Student: Which surface of the target, the ATP-dependent DNA helicase UvrD2 from Pelotomaculum, does this minibinder cover?

Target: MKQGGLSTPCSNLEPYAHFNTFCACAKEEVIISKNGKEDLVRELKRFRLIKSREESIAVYLIFNKEEMDALITAYPTSEDELLKEKGFGKIKVGKYGKDILEIFKE

Starting binder: SNNNNKKGKGNLDEYDLIALRDFIRQIRQAIRQYKQGKVSKKVLRMHLKNIRDYDADEAYEAAKELEKALAQ

Predicted complex (target, then binder):
Amino acid sequence: MKQGGLSTPCSNLEPYAHFNTFCACAKEEVIISKNGKEDLVRELKRFRLIKSREESIAVYLIFNKEEMDALITAYPTSEDELLKEKGFGKIKVGKYGKDILEIFKE
Amino acid sequence: SNNNNKKGKGNLDEYDLIALRDFIRQIRQAIRQYKQGKVSKKVLRMHLKNIRDYDADEAYEAAKELEKALAQ
């Protein structure tokens, strides 16, 4: 069997040090303001990538693009509000809700 | 950031490209499991729907692999 050889795929990876060096959010001192929609998008995408790797599942199982856009619009501030969003049932909110709400917390 | 065709294409930033590479690997695994009877066509259809959120050449190729498996 031939190894796929080298994979040289998306070369977008920084020179990773071979550790699972997660910078779960650069020390969260970064953006306390909520007026940056693009900042929210980046933080939500970072979060779901981290979780998808921790659980070895596809990122859309954390939330997909449509669900992420809806979160940004609804701007939930409690688990009850998060439960109202499409795609966020009790299991998903139980697993990810606290971390998601922290991204929106101001 | 937008790294669609290596860099700067479409709406994909660096997190999207990393996630896409992971997802493509998961898609290929799911296709193998489907051929072994371990997962259903529904799983492949869910992957196909969601890989289409990515506008990148490798996502297009993974979608073709899914369509081919679903047609068999």

Tutor: Its second and third helices and a nearby loop cover a positively charged helical face, including the target's Arg42, Lys45 and Arg53, and a neighboring patch formed by Ala58, Val59 and Tyr60. All structures and outcomes here are computed, and none is backed by experiment. Each candidate is compared with the template, the best binder so far.

Student: What happens with tryptophan in place of Tyr15 and glutamine in place of Asp16?

Tutor: Predicted affinity is far lower, with no reliable placement of the binder. In the template, Tyr15 hydrogen-bonds to the target's Arg46 and Asp16 forms a salt bridge with its Lys45. Tryptophan lacks the hydroxyl and glutamine the charge, so either could matter.

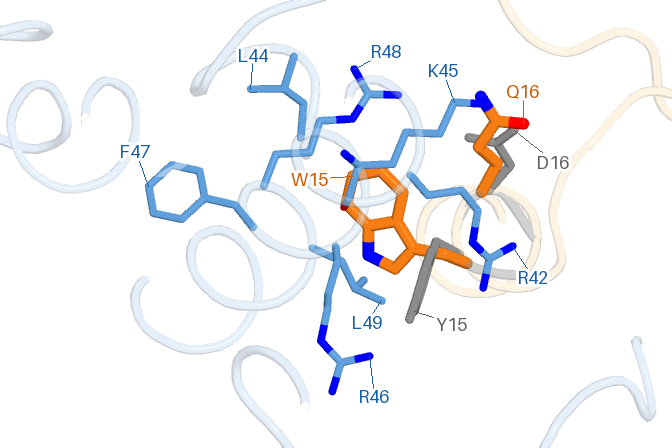
Tryptophan at 15 and glutamine at 16, overlaid on the template's pose near Lys45 and Arg46, with old side chains gray, new ones orange and target residues blue. Here and below, any dashes link polar atoms that lie close in one sampled model; the text counts only contacts that most of the models share.

Student: And phenylalanine in place of Tyr15, with glutamate in place of Asp22?

Tutor: The modelled interface deteriorates. Phe15 gains contact with the target's Leu49 but loses the hydrogen bond to Arg46. Glu22 keeps the salt bridge to the target's Arg53, while the binder's Glu14 loses its bridge to Arg42. The extra packing apparently cannot compensate.

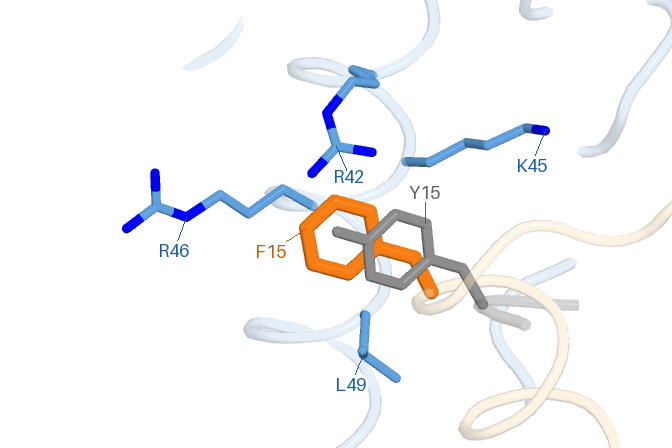
Phenylalanine at 15 beside the target's Lys45, Arg46 and Leu49.

Student: What about leucine in place of Asn11 and arginine in place of Tyr54?

Tutor: Predicted affinity is much lower, and the docking becomes uncertain. Both are loop positions: Asn11 has no lasting contact, and Tyr54 grazes the target's Arg48 and Val59. Arginine may be repelled by that positive neighborhood.

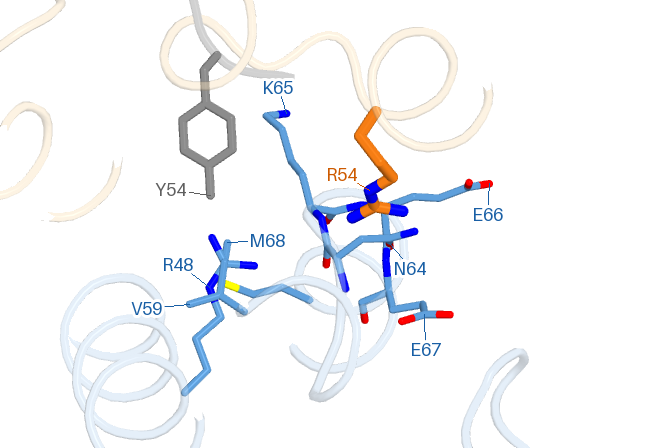
Arginine at 54, overlaid on the template's pose near the target's Arg48, Val59 and Lys65.

Student: Isoleucine in place of Asn50, with phenylalanine in place of Glu58?

Tutor: The modelled interface deteriorates sharply, leaving no dependable arrangement. Asn50, in the third helix, rests against the target's Tyr60, while Glu58, in the fourth, has no steady partner. Losing the polar amide at 50 may be costly.

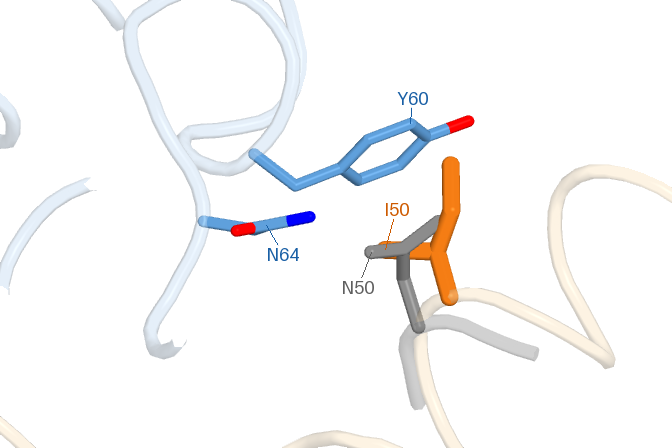
Isoleucine at 50, overlaid on the template's pose near the target's Tyr60 and Asn64.

Student: How about methionine in place of Ala19 and tryptophan in place of Asp53?

Tutor: Predicted affinity is far lower, and the binder's position is unresolved. Ala19 sits against the target's Val59, and Asp53 brushes its Asn64 and Lys65. Both replacements add bulk, and one removes a negative charge near lysine.

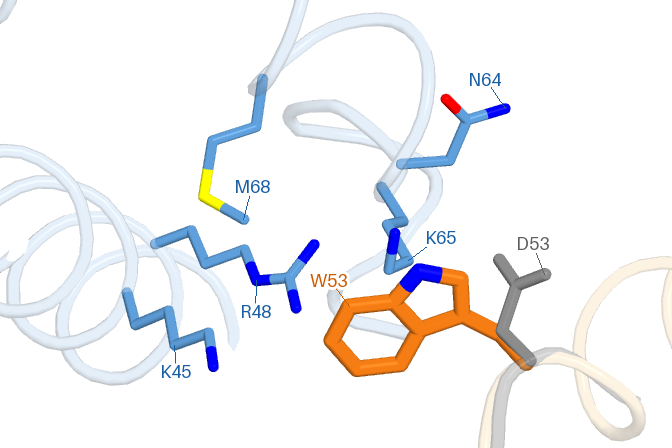
Tryptophan at 53, overlaid on the template's pose near the target's Asn64 and Lys65.

Student: Asparagine in place of Gln26, plus histidine in place of Tyr54?

Tutor: The modelled interface deteriorates badly, with no trustworthy docking. Gln26 leans on the target's Ala58, which shorter asparagine might not reach. Tyr54's light contacts explain little.

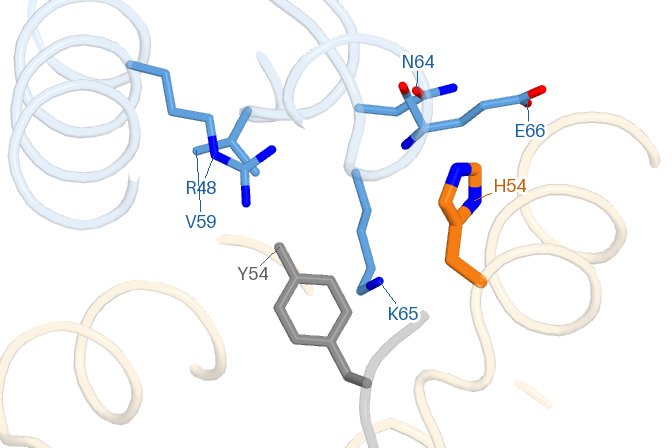
Histidine at 54, overlaid on the template's pose near the target's Arg48 and Val59.

Student: Suppose we have arginine in place of Asp13 and lysine in place of Arg21?

Tutor: Predicted affinity is much lower, and no arrangement is convincing. Asp13 forms a salt bridge with the target's Lys45, so reversing its charge probably turns attraction into repulsion. Lysine at 21 retains a positive charge that already lies near the target's Arg53.

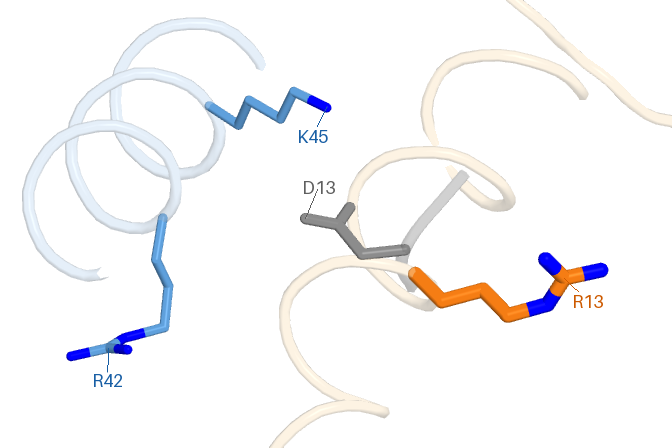
Arginine at 13 near the target's Arg42 and Lys45.

Student: Threonine in place of Asn3, with valine in place of Asn50?

Tutor: The modelled interface deteriorates greatly. Position 3 has no steady contact either way, and Val50 still touches the target's Tyr60, so contacts leave this unexplained. Both branched hydrophobic replacements at 50 accompany losses, suggesting asparagine suits it better.

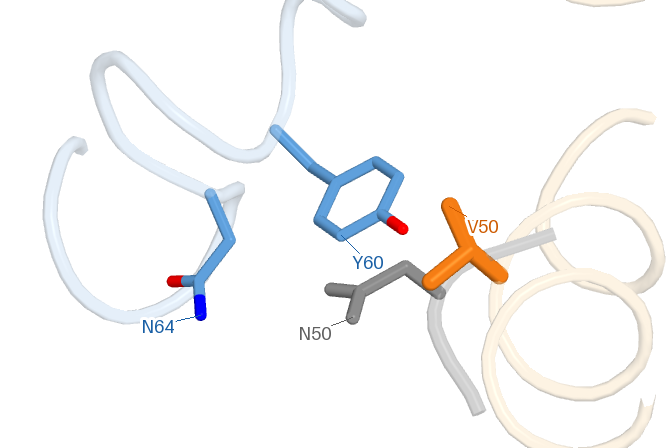
Valine at 50 beside the target's Tyr60 and Asn64.

Student: What follows from lysine in place of Glu14 and tryptophan in place of His47?

Tutor: Far lower predicted affinity, without a credible pose. Lysine puts a like charge where Glu14 pairs with the target's Arg42. His47 touches and hydrogen-bonds to the target's Tyr60, a fit that larger tryptophan may spoil.

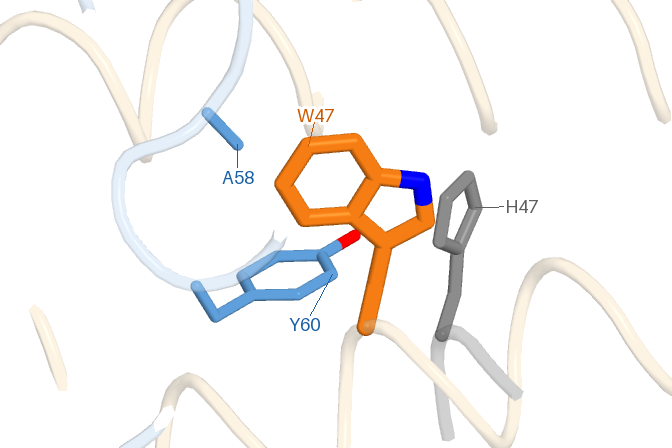
Tryptophan at 47 near the target's Ala58 and Tyr60.

Student: And leucine in place of both Ile18 and Glu58?

Tutor: The modelled interface deteriorates steeply, and placement becomes unreliable. Ile18 nestles against the target's Leu49, where leucine's different branching may fit poorly. Alternatively, exchanging charged Glu58 for a hydrophobic residue may disturb the binder itself.

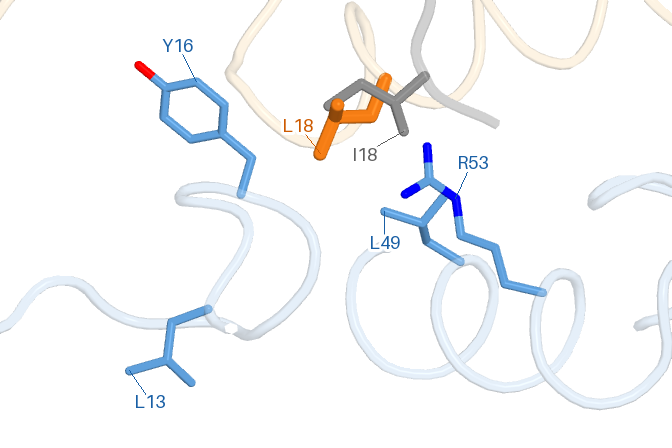
Leucine at 18 near the target's Leu49 and Arg53.

Student: Glutamine in place of Glu14, with proline in place of Glu58?

Tutor: Predicted affinity is essentially unchanged, so the template stays. Gln14 gives up the salt bridge to the target's Arg42, and Pro58 finds no partner. That bridge therefore looks dispensable, as does the charge at 58.

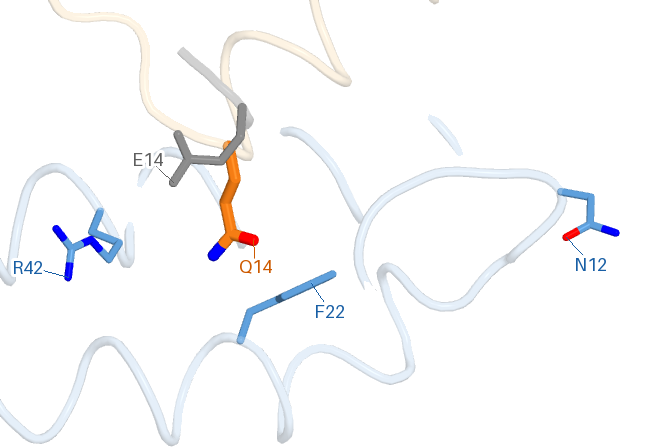
Glutamine at 14 near the target's Arg42.

Student: Proline in place of Asp22 and tyrosine in place of Phe23?

Tutor: The modelled interface deteriorates severely, with no settled pose. Proline cannot reproduce Asp22's salt bridge to the target's Arg53 and may distort the second helix. Tyrosine adds a hydroxyl where Phe23 meets the target's Ala58 and Tyr60.

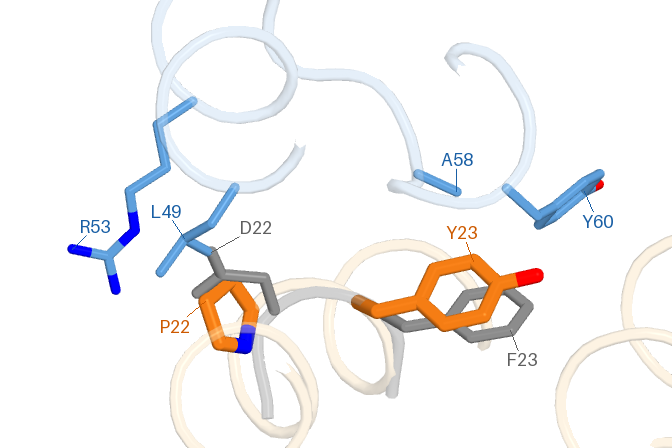
Proline at 22 and tyrosine at 23, overlaid on the template's pose near the target's Arg53, Ala58 and Tyr60.

Student: What about phenylalanine in place of Tyr15, now with arginine in place of Ala19?

Tutor: Predicted affinity is far lower, and the docking is doubtful. Phe15 lacks the hydroxyl for bonding to the target's Arg46, but its earlier candidate still docked. That casts suspicion on Arg19, long and charged where alanine meets the target's Val59.

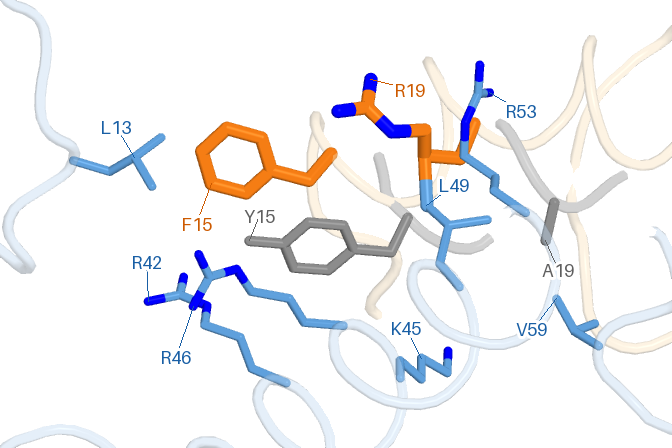
Phenylalanine at 15 and arginine at 19 near the target's Arg46, Leu49 and Val59.

Student: Phenylalanine in place of Ala19, with isoleucine in place of Gln26?

Tutor: The modelled interface deteriorates drastically, leaving the pose undetermined. Isoleucine changes the shape facing the target's Ala58. Every enlargement of Ala19 so far accompanies a large loss, suggesting little room beside the target's Val59.

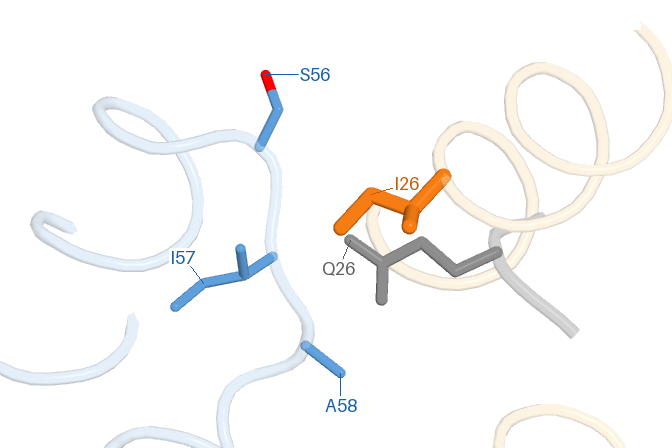
Isoleucine at 26 near the target's Ser56, Ile57 and Ala58.

Student: Arginine in place of Leu17 and asparagine in place of Tyr54?

Tutor: Predicted affinity is much lower, with no secure placement. Leu17 has no steady target contact and Tyr54 only glancing ones, so the interface explains little. They may support the binder's own fold.

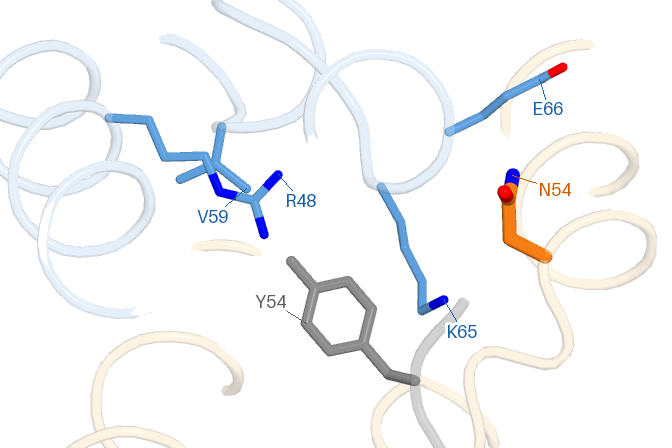
Asparagine at 54, overlaid on the template's pose near the target's Arg48 and Val59.

Student: Glutamine in place of Phe23, with serine in place of Ala56?

Tutor: Predicted affinity is higher, and this candidate becomes the template. The binder shifts, and Gln23 meets the target's Val59, whereas phenylalanine touched Ala58 and Tyr60. Position 56 stays out of steady contact. Flexible glutamine may allow better seating, though neither mutation is isolated.

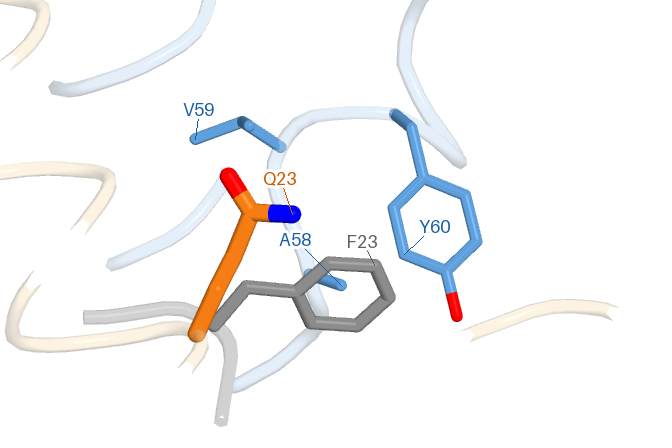
Glutamine at 23 beside the target's Ala58, Val59 and Tyr60.

Student: Phenylalanine in place of Gln26 and arginine in place of Glu67?

Tutor: The modelled interface improves, so both carry forward. Phe26 spreads across the target's Ser56, Ile57 and Ala58, where glutamine reached only Ala58; a broad ring plausibly suits this loop. Position 67, in the fourth helix, has no steady partner. As the binder shifts again, Gln23 moves from the target's Val59 to Tyr60, Asn50 gains a hydrogen bond to Asn64, and Glu14 loses its bridge to Arg42.

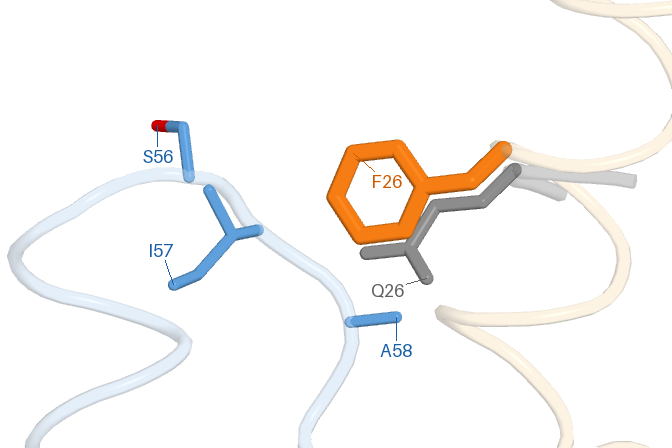
Phenylalanine at 26 against the target's Ser56, Ile57 and Ala58.

Student: Valine in place of Tyr34, with alanine in place of Asp57?

Tutor: Predicted affinity is higher, and both join the template. Neither position steadily touches the target before or after, so contacts offer no explanation. Alanine might stabilize the fourth helix.

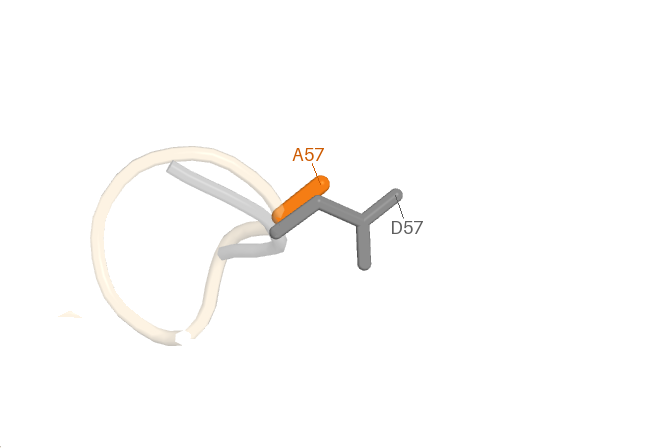
Alanine at 57, with no target residue near enough to draw.

Student: Asparagine in place of Asp16 and aspartate in place of Gln23?

Tutor: The modelled interface deteriorates. Asn16 still touches the target's Lys45 but loses the salt bridge. Asp23 keeps contact with the target's Tyr60, adding Ala58 and a hydrogen bond to Val59's backbone. Elsewhere, the binder's Met46 gains contact with Leu61, while its Asp53 loses a hydrogen bond to Lys65's backbone. Those losses seem to outweigh the gains.

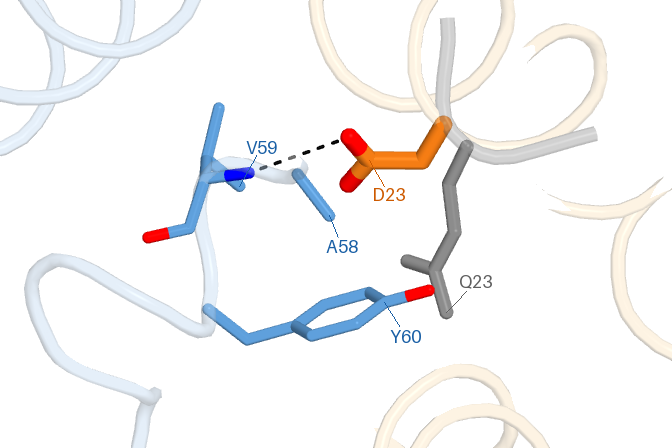
Aspartate at 23 beside the target's Ala58, Val59 and Tyr60.

Student: Which design comes out best?

Tutor: The template carrying Gln23, Phe26, Val34, Ser56, Ala57 and Arg67. Its predicted affinity is far higher than at the start, and its interface is confidently modelled.

Best binder: SNNNNKKGKGNLDEYDLIALRDQIRFIRQAIRQVKQGKVSKKVLRMHLKNIRDYDSAEAYEAAKELRKALAQ

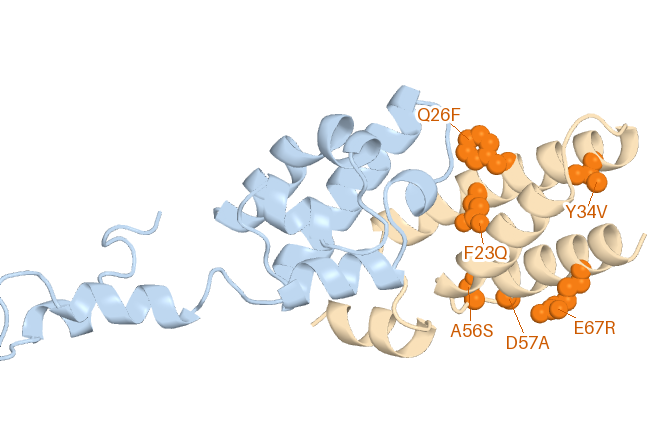
The final complex, with the target pale blue, the binder pale orange and changed side chains as orange spheres.

Student: So what does this target want?

Tutor: The predictions favor acidic binder residues facing its positive charges: Asp13 and Asp16 for Lys45, and Asp22 for Arg53. Glu14 pairs with Arg42 in the best design but appears optional. They favor Tyr15 along the target's Lys45 and Arg46, hydrophobic Ile18 against Leu49, small Ala19 against Val59, and aromatic Phe26 over the loop. The binder's Gln23, Met46, His47 and Asn50 surround the target's Tyr60, and its polar His47, Asn50 and Asp53 hydrogen-bond to Tyr60, Asn64 and the Lys65 backbone, respectively.

They disfavor added positive charge facing the basic surface, bulk at 19, proline at 22, branched hydrophobic residues at 50, and replacing Tyr54. Because mutations come in pairs, each preference remains an inference.